Designing a nanobody against a RelE/ParE family toxin

The target is a RelE/ParE family toxin from a type II toxin-antitoxin system of Pseudomonadota.

Target sequence: MRIVRTTLFERSLRKLGASAADLEKLEADIAANPDAGDVIQGLRGARKARFSMAGRGKSGGGRAIYVLVVKKDVAYLLLAYSKKDQADLSPAQRKLLVEIVKELTDG

Starting nanobody: QVQLQESGGGLVQPGGSLRLSCAASGFDVEDKPVGWFRQAPGKEREFVAASITLINRTNYADSVKGRFTISTDNAKNTVYLQMNSLNSGDTAVYYCAARERISRPFRTSGDADYWGQGTQVTVSS

Here is the predicted structure of the unmutated complex.
């Protein structure tokens, strides 16, 4: 399973304190077991994975939103956030993610 | 308000190259689909290329695939169309266009919400 970071995901990372090693582990975990993330209701099959952000002062871990495009053998990383900053996706984030998942999975 | 300004058009020999620029204001080119359409004399405006930078996706019309490359410079808030191996069939007014929604196909002129004024490209022997 190939991992592709979207520009939106890269942008969301700049607001977080995740290290390169934290991200490599997250990507390896998704690549090894793509179906392990929880399916998010209402986001057209997008999933949520947990990851650790050691040494960043934002303990409690992070969440990564991703979607599988099985025909292409790809997992697209869409968004990352810290549980300290938000308990769940905002309504605006949900609206944007629905549009992105539609584009990625319909074409 | 959204504004798009094209530049870089001109006269070029067959086989030549041009790079078109589309400077955007009122939004970040990273956040909306931005693309290029063209209109030859007596013809309908047709899709050329589009970029959905937020998700790293590009699309091309079959007639330009392999010859044209769309790209973005987020710092300058500008979208480029590099046109190589030009032929007489590429002669047209080229328009920059943008769209509010990501998920709708960016394939026909009806899909665009915003338009630039156009830049002429002429390929002549």
């Amino acid at each position: 399973m190939r991992i592709v970071r979207t520009t939106l995901f890269e942008r969301s990372l700049r607001k977080l304190g995740a290290s390169a090693a934290d991200l490599e582990k997250l990507e390896a975990d998704i690549a090894a077991n793509p179906d392990a993330g929880d399916v998010i209701q209402g986001l057209r099959g997008a999933r949520k994975a947990r990851f650790s952000m050691a040494g960043r002062g934002k303990s409690g871990g992070g969440r990564a939103i991703y979607v599988l495009v099985v025909k292409k053998d790809v997992a697209y990383l869409l968004l990352a956030y810290s549980k300290k900053d938000q308990a769940d996706l905002s309504p605006a984030q949900r609206k944007l993610l629905v549009e992105i998942v539609k584009e990625l999975t319909d074409g | 308000q959204v504004q798009l300004q094209e530049s870089g058009g001109g006269l070029v020999q067959p086989g030549g190259s041009l790079r078109l620029s589309c400077a955007a204001s009122g939004f970040d080119v990273e956040d909306k689909p931005v693309g290029w359409f063209r209109q030859a004399p007596g013809k309908e405006r047709e899709f050329v290329a589009a970029s959905i930078t937020l998700i790293n996706r590009t699309n091309y019309a079959d007639s330009v695939k392999g010859r044209f490359t769309i790209s973005t410079d987020n710092a300058k808030n500008t979208v480029y169309l590099q046109m190589n191996s030009l032929n007489s069939g590429d002669t047209a007014v080229y328009y920059c266009a943008a769209r509010e929604r990501i998920s709708r196909p960016f394939r026909t002129s009806g899909d665009a919400d915003y338009w630039g004024q156009g830049t002429q490209v002429t390929v002549s022997s």

The site joins two parts of the toxin: an N-terminal stretch carrying R5, T6, T7, L8 and R11, and the C-terminal helix carrying L96, E99, I100, K102, E103, L104 and D106, followed by G107. Numbering runs sequentially along each chain, not by an antibody scheme.

All structures and outcomes here come from computer predictions assessed at the interface, not from experiments. Each step changes the nanobody and is compared with the template, the best design up to that point.

Step 1. R to H at position 57, in CDR2. The arginine forms a salt bridge with target E103 and hydrogen-bonds to its backbone, though it lies near the like-charged target K72. The variant ranks worse. Histidine only rests against E103, probably because it is too short and too weakly charged to keep those bonds.

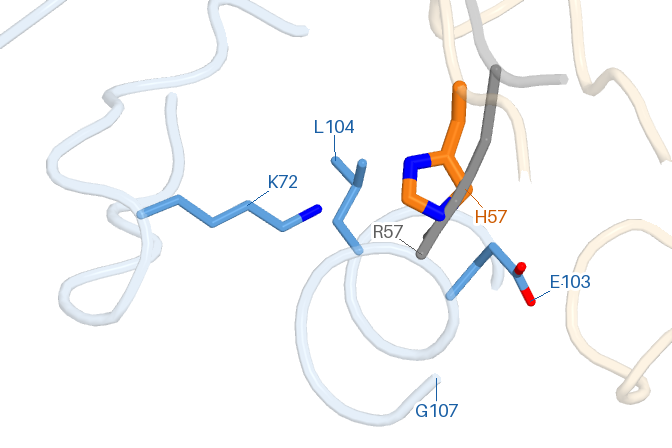
R to H at position 57, with the old side chain gray, the new one orange, and target K72, E103, L104 and G107 blue. These views use one predicted model apiece and draw its polar contacts as dashes; the discussion ignores those that don't recur across predictions.

Step 2. R to P at position 57 replaces the same partner of target E103. By the model, this design is far less likely to bind, and it has no reliable pose. Proline offers no charge and may also distort the backbone.

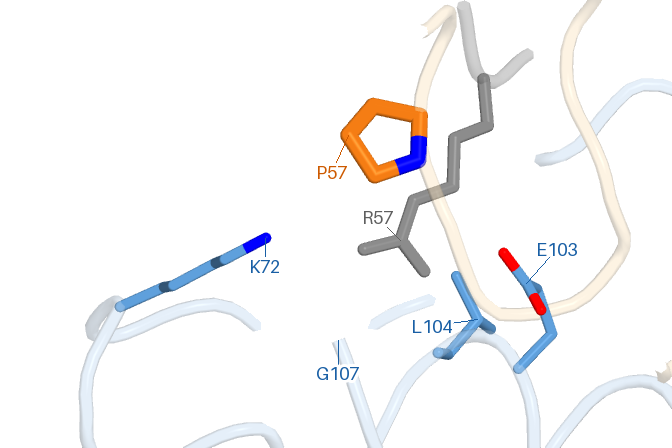
R to P at position 57, overlaid on the earlier pose, with target K72, E103, L104 and G107.

Step 3. R to K at position 57, N to I at 59, R to K at 101, and R to F at 104. Binder R57 pairs with target E103 and binder R101 with target E99, while the other two make no lasting contact. The combination ranks better and becomes the template. K57 keeps the salt bridge without crowding target K72, which may help. Binder I59 and F104 graze E103, and K101 only brushes E99. No single change can be credited.

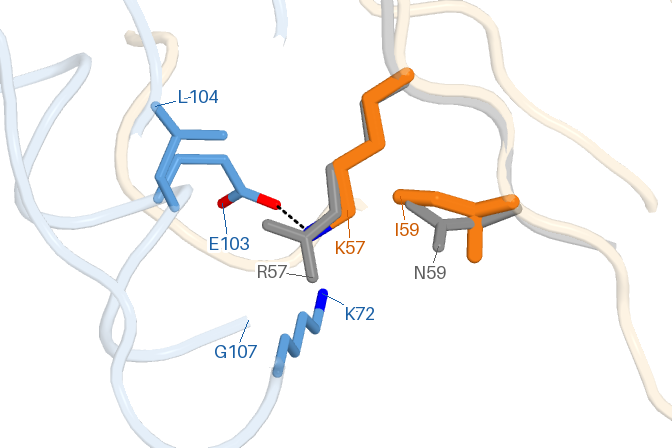
R to K at position 57 and N to I at 59, with target K72, E103, L104 and G107.

Step 4. I to P at position 102, in CDR3, where the isoleucine lies against target E99 and I100. The change is predicted to destabilize the complex. Proline touches target L96 instead, and binder S103 loses target K102, suggesting that the rigid ring shifts the loop along the helix.

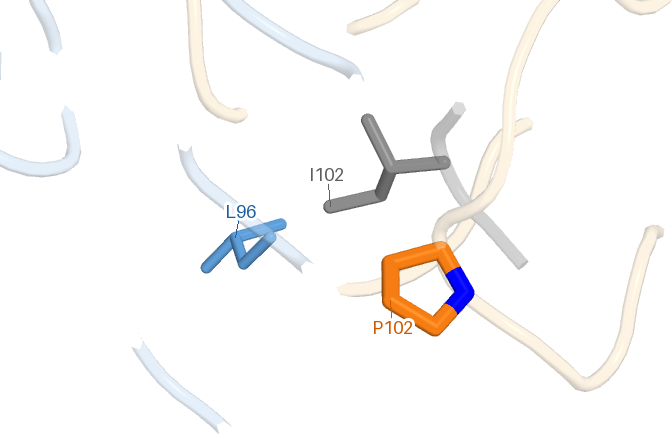
I to P at position 102, with the old binder overlaid on the new pose, beside target L96.

Step 5. E to R at position 30 and I to L at 52. Binder E30 touches target T7 and pairs with target R11, while I52 rests on target E103. The pair ranks worse. L52 keeps its contact, but R30 puts a positive charge beside R11, and binder L54 loses target L96. Repulsion in place of attraction is the likelier cause, though the changes are not separated.

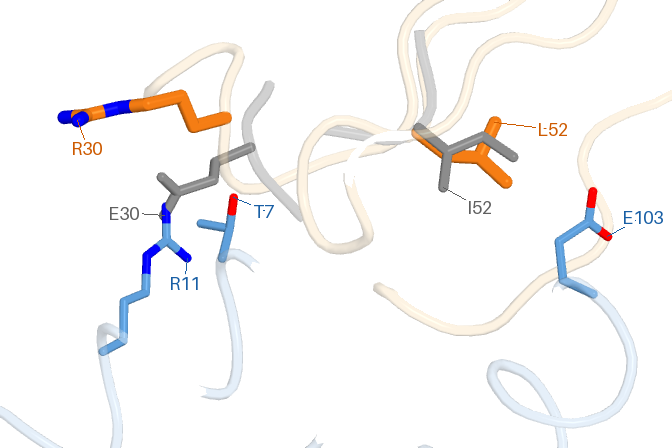
E to R at position 30 and I to L at 52, with target T7, R11 and E103.

Step 6. D to T at position 28 and P to A at 105. The aspartate has no stable target contact, and the proline just reaches target E103. The model finds this design more likely to bind, and it becomes the template. T28 remains out of contact, while the A105 backbone hydrogen-bonds to E103. Alanine has the amide hydrogen that proline lacks, a plausible explanation, although position 28 may contribute.

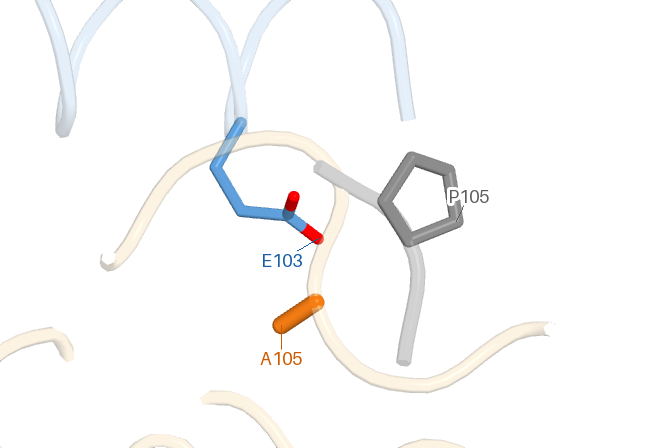
P to A at position 105, with target E103.

Step 7. K to R at position 57 and R to S at 107. In the new template both residues form salt bridges with target E103, and K57 also bonds to the backbone of target E103 and G107. The result ranks worse. R57 lies on target L104, close to K72, and S107 makes no lasting contact. Losing both salt bridges probably accounts for the decline.

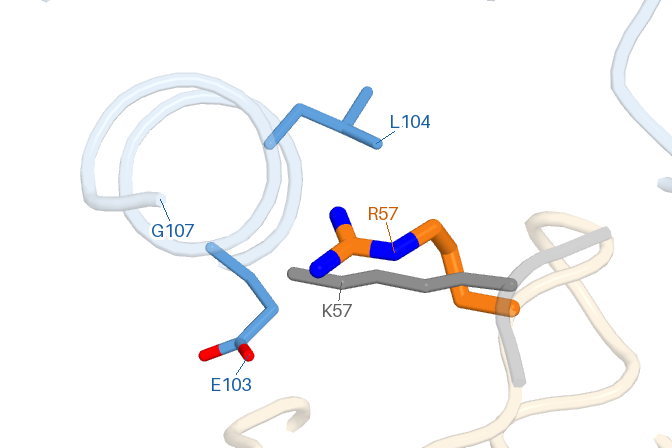
K to R at position 57, with target E103, L104 and G107.

Step 8. L to Y at position 54 and R to Y at 107. The leucine nestles against target L8 and L96 and makes backbone-to-backbone hydrogen bonds with T7 and L8. The arginine pairs with target E103. These changes are predicted to destabilize the complex greatly, leaving no dependable pose. Tyrosine may be too bulky at 54, and it removes the charge at 107.

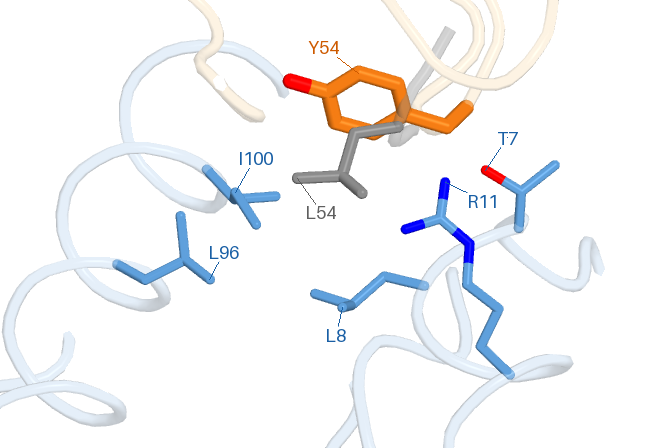
L to Y at position 54, with target T7, L8, R11, L96 and I100.

Step 9. L to S at position 54, I to M at 102, F to N at 104, and A to H at 105. Binder L54 covers target L8 and L96, and binder I102 covers target E99, I100 and E103. The other two bond to E103 through their backbones. The design ranks far worse, and the model cannot place it with confidence. Serine gives up leucine's nonpolar surface, one possible cause among several.

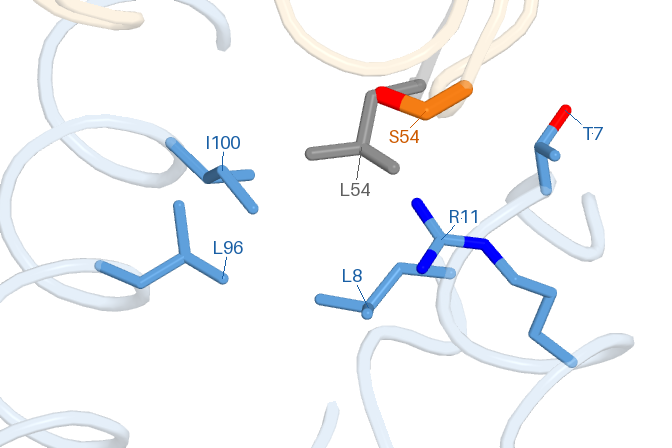
L to S at position 54, overlaid on the earlier pose, with target T7, L8, R11, L96 and I100.

Step 10. D to N at position 31, I to T at 52, I to P at 55, and I to F at 102. Binder D31 pairs with target R11. All three isoleucines touch target E103, and I55 also meets target T6, I100 and L104. Binding is far less likely, by the model, and no clear pose emerges. Removing a charge while reshaping so much nonpolar surface may be more than the interface tolerates.

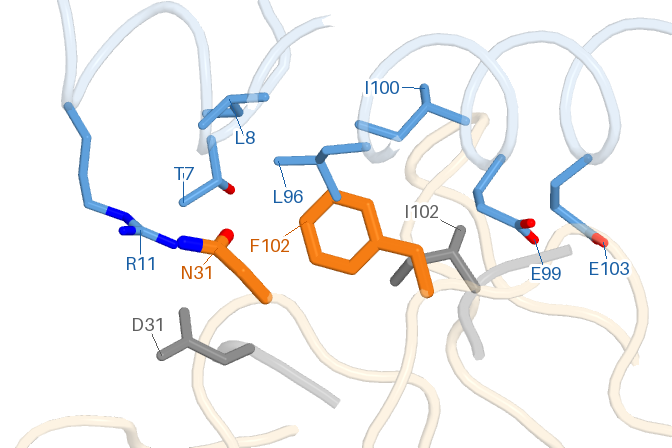
I to F at position 102 and D to N at 31, overlaid on the earlier pose, with target T7, L8, R11, L96, E99, I100 and E103.

Step 11. E to Q at position 30, N to W at 56, S to G at 103, and F to Y at 104. Binder E30 pairs with target R11, and N56 hydrogen-bonds to target T7 and the R5 backbone. Binder S103 bonds to target E99, and F104 to target E103. The variant ranks much worse, with its placement uncertain. Tryptophan may not fit where asparagine sits, and the lost charge and hydroxyl could also matter.

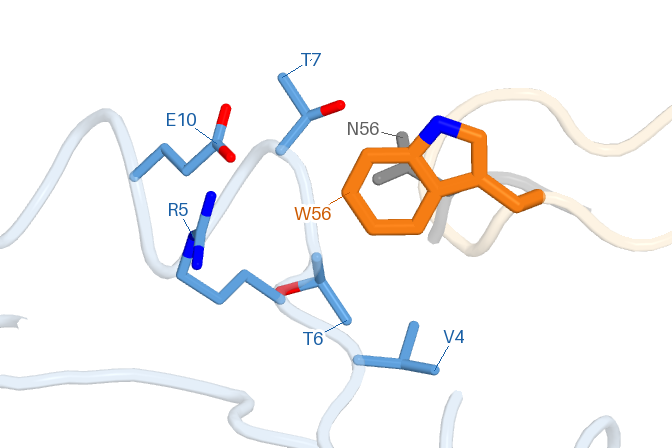
N to W at position 56, with target V4, R5, T6, T7 and E10.

Step 12. L to V at position 54 and S to D at 103. The leucine contacts target L8 and L96, while the serine bonds to target E99 and touches K102. A large destabilization is predicted, with no trustworthy pose. Valine may fall short of the target's leucines, and aspartate would bring a negative charge next to E99.

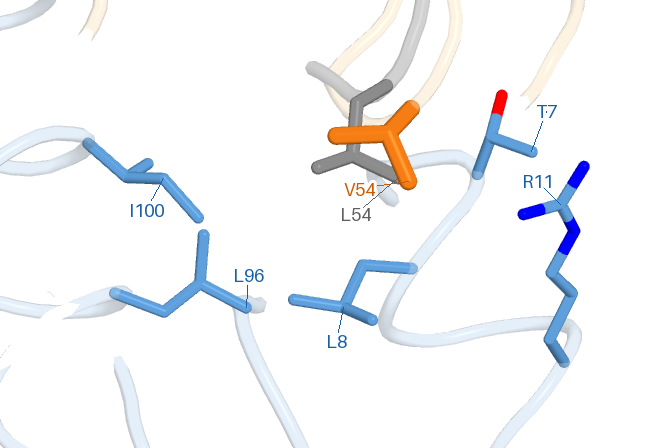
L to V at position 54, with target T7, L8, R11, L96 and I100.

Step 13. T to I at position 53, L to I at 54, I to V at 59, and S to L at 103. Binder T53 and L54 make backbone bonds to target T7, I59 grazes target E103, and S103 bonds to target E99. This set ranks far worse and settles into no convincing pose. Isoleucine branches closer to the backbone than leucine and may fit poorly at 54, but the other changes cloud that reading.

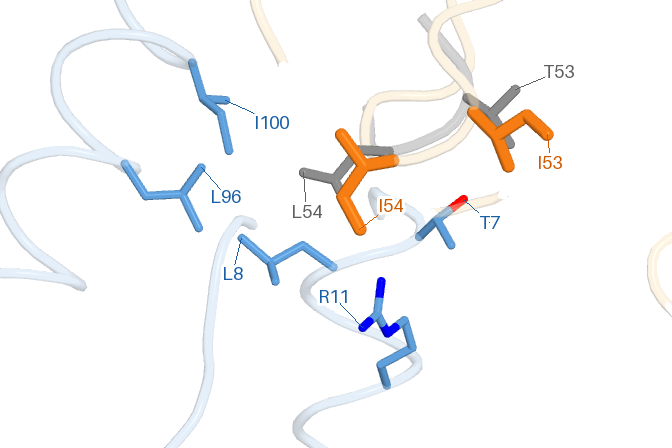
L to I at position 54 and T to I at 53, with target T7, L8, R11, L96 and I100.

Step 14. I to F at position 52, N to V at 56, I to V at 102, and F to G at 104. Binder I52, I102 and F104 all contact target E103, and N56 bonds to target R5 and T7. The model rates binding as much less likely. F52 and G104 keep their E103 contacts, but V56 only touches target T6, and V102 trades its packing for a backbone bond to target E99. Lost hydrogen bonds at 56 and thinner packing probably both contribute.

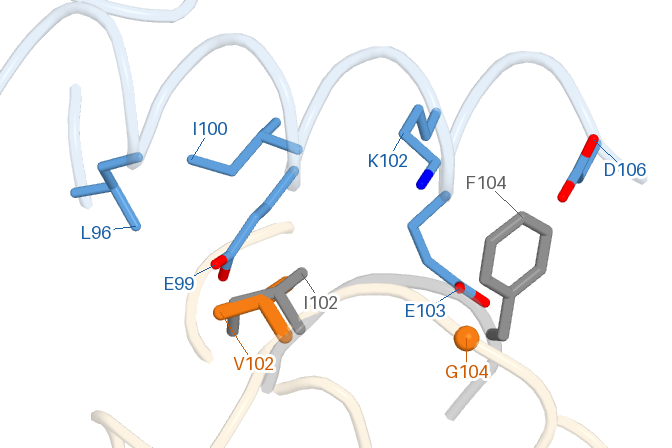
I to V at position 102 and F to G at 104, with target L96, E99, I100, K102, E103 and D106.

Step 15. I to F at position 55 and I to V at 102. Both isoleucines lie on target I100 and E103, and I55 also reaches target T6 and L104. The pair ranks far worse, and its pose is unresolved. The ring may crowd the space between the two parts of the site, while valine covers less of the helix.

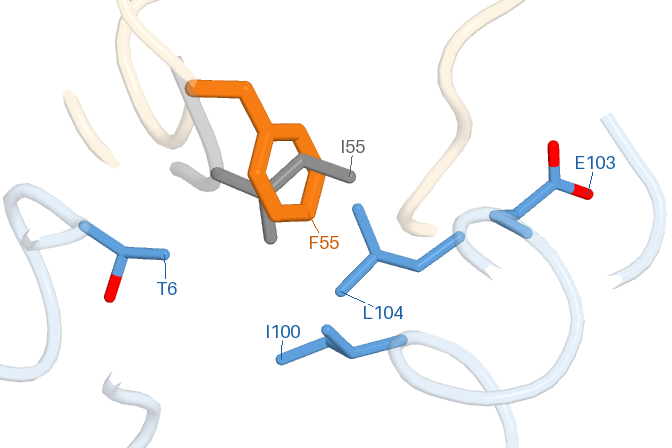
I to F at position 55, with target T6, I100, E103 and L104.

Step 16. I to N at position 59, where the isoleucine only skims target E103. The design ranks about the same, so the template stays. N59 hydrogen-bonds to E103, and binder F104 gains contact with target L96, E99 and I100. However, binder K57 loses its bond to the E103 backbone and binder I102 leaves target I100. The gains and losses seem to cancel.

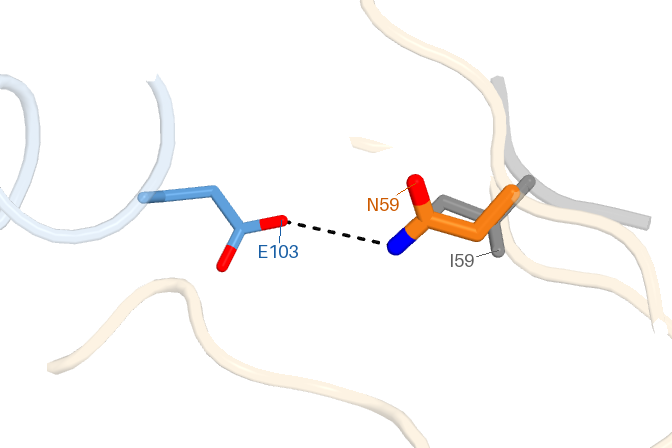
I to N at position 59, with target E103.

Step 17. I to E at position 52 and I to F at 102. Both residues rest on target E103, and I102 also on target E99 and I100. The complex is predicted to be strongly destabilized, with no credible pose. Glutamate would face the like-charged E103, and phenylalanine may be too large against the helix.

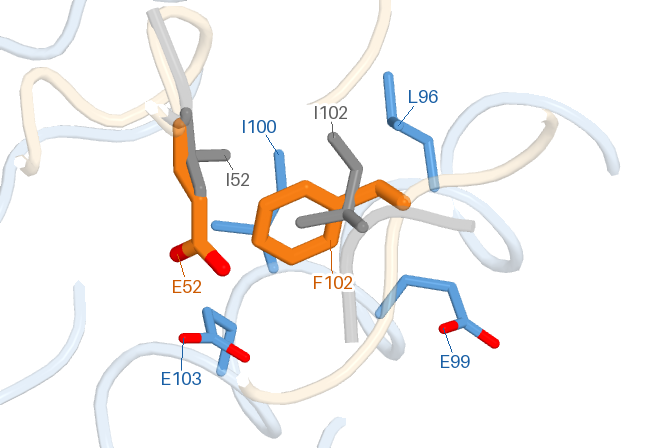
I to F at position 102 and I to E at 52, overlaid on the earlier pose, with target L96, E99, I100 and E103.

Step 18. T to A at position 53, a residue whose backbone hydrogen-bonds to target T7. The variant ranks better and becomes the template. Alanine keeps the same bond, so the threonine side chain appears dispensable, but the contacts do not explain the gain.

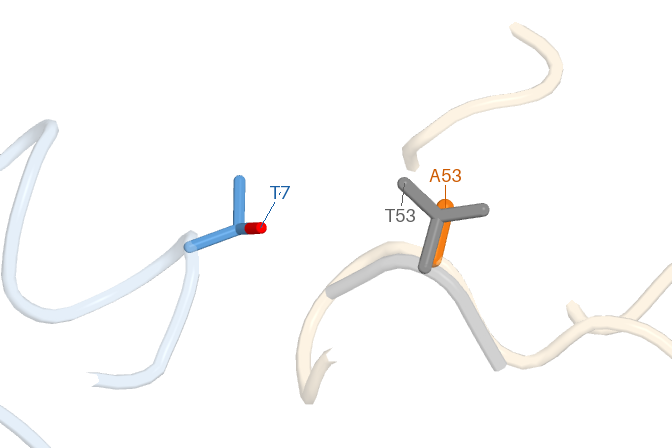
T to A at position 53, with target T7.

The best design overall carries the changes from steps 3, 6 and 18. It ranks far better than the start, and its interface is predicted with confidence.

Final nanobody: QVQLQESGGGLVQPGGSLRLSCAASGFTVEDKPVGWFRQAPGKEREFVAASIALINKTIYADSVKGRFTISTDNAKNTVYLQMNSLNSGDTAVYYCAAREKISFAFRTSGDADYWGQGTQVTVSS

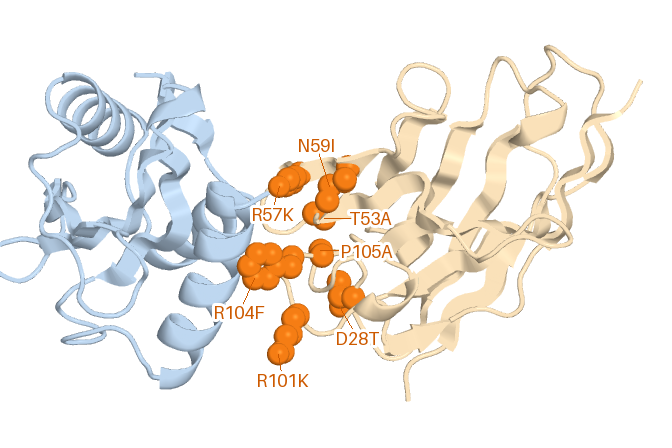
The final complex, with the target pale blue, the binder pale orange, and side chains that differ from the start as orange spheres.

The predictions favor a binder whose CDR2 backbone, at positions 53 and 54, bonds to target T7 and L8, with alanine at 53 and a small polar asparagine at 56. Around these bonds they favor medium-sized aliphatic side chains: L54 against target L8 and L96, I55 and I102 against target I100, and I52 against target E103. Every variant that replaces one of these ranks lower, although only position 102 is changed alone.

The favored charges complement the target. Acidic residues at binder positions 30 and 31 face target R11, while binder K57 and R107 pair with target E103. That residue also takes backbone hydrogen bonds from binder F104 and A105, and binder S103 sits against target E99 and K102. Position 59 accepts isoleucine or asparagine about equally.

The predictions argue against proline at binder positions 57 and 102, and histidine at 57. Less certainly, since these changes come in combinations, they disfavor proline at 105, aromatic rings at 54, 55, 56 and 102, positive charge beside target R11, and negative charge beside target E99 or E103.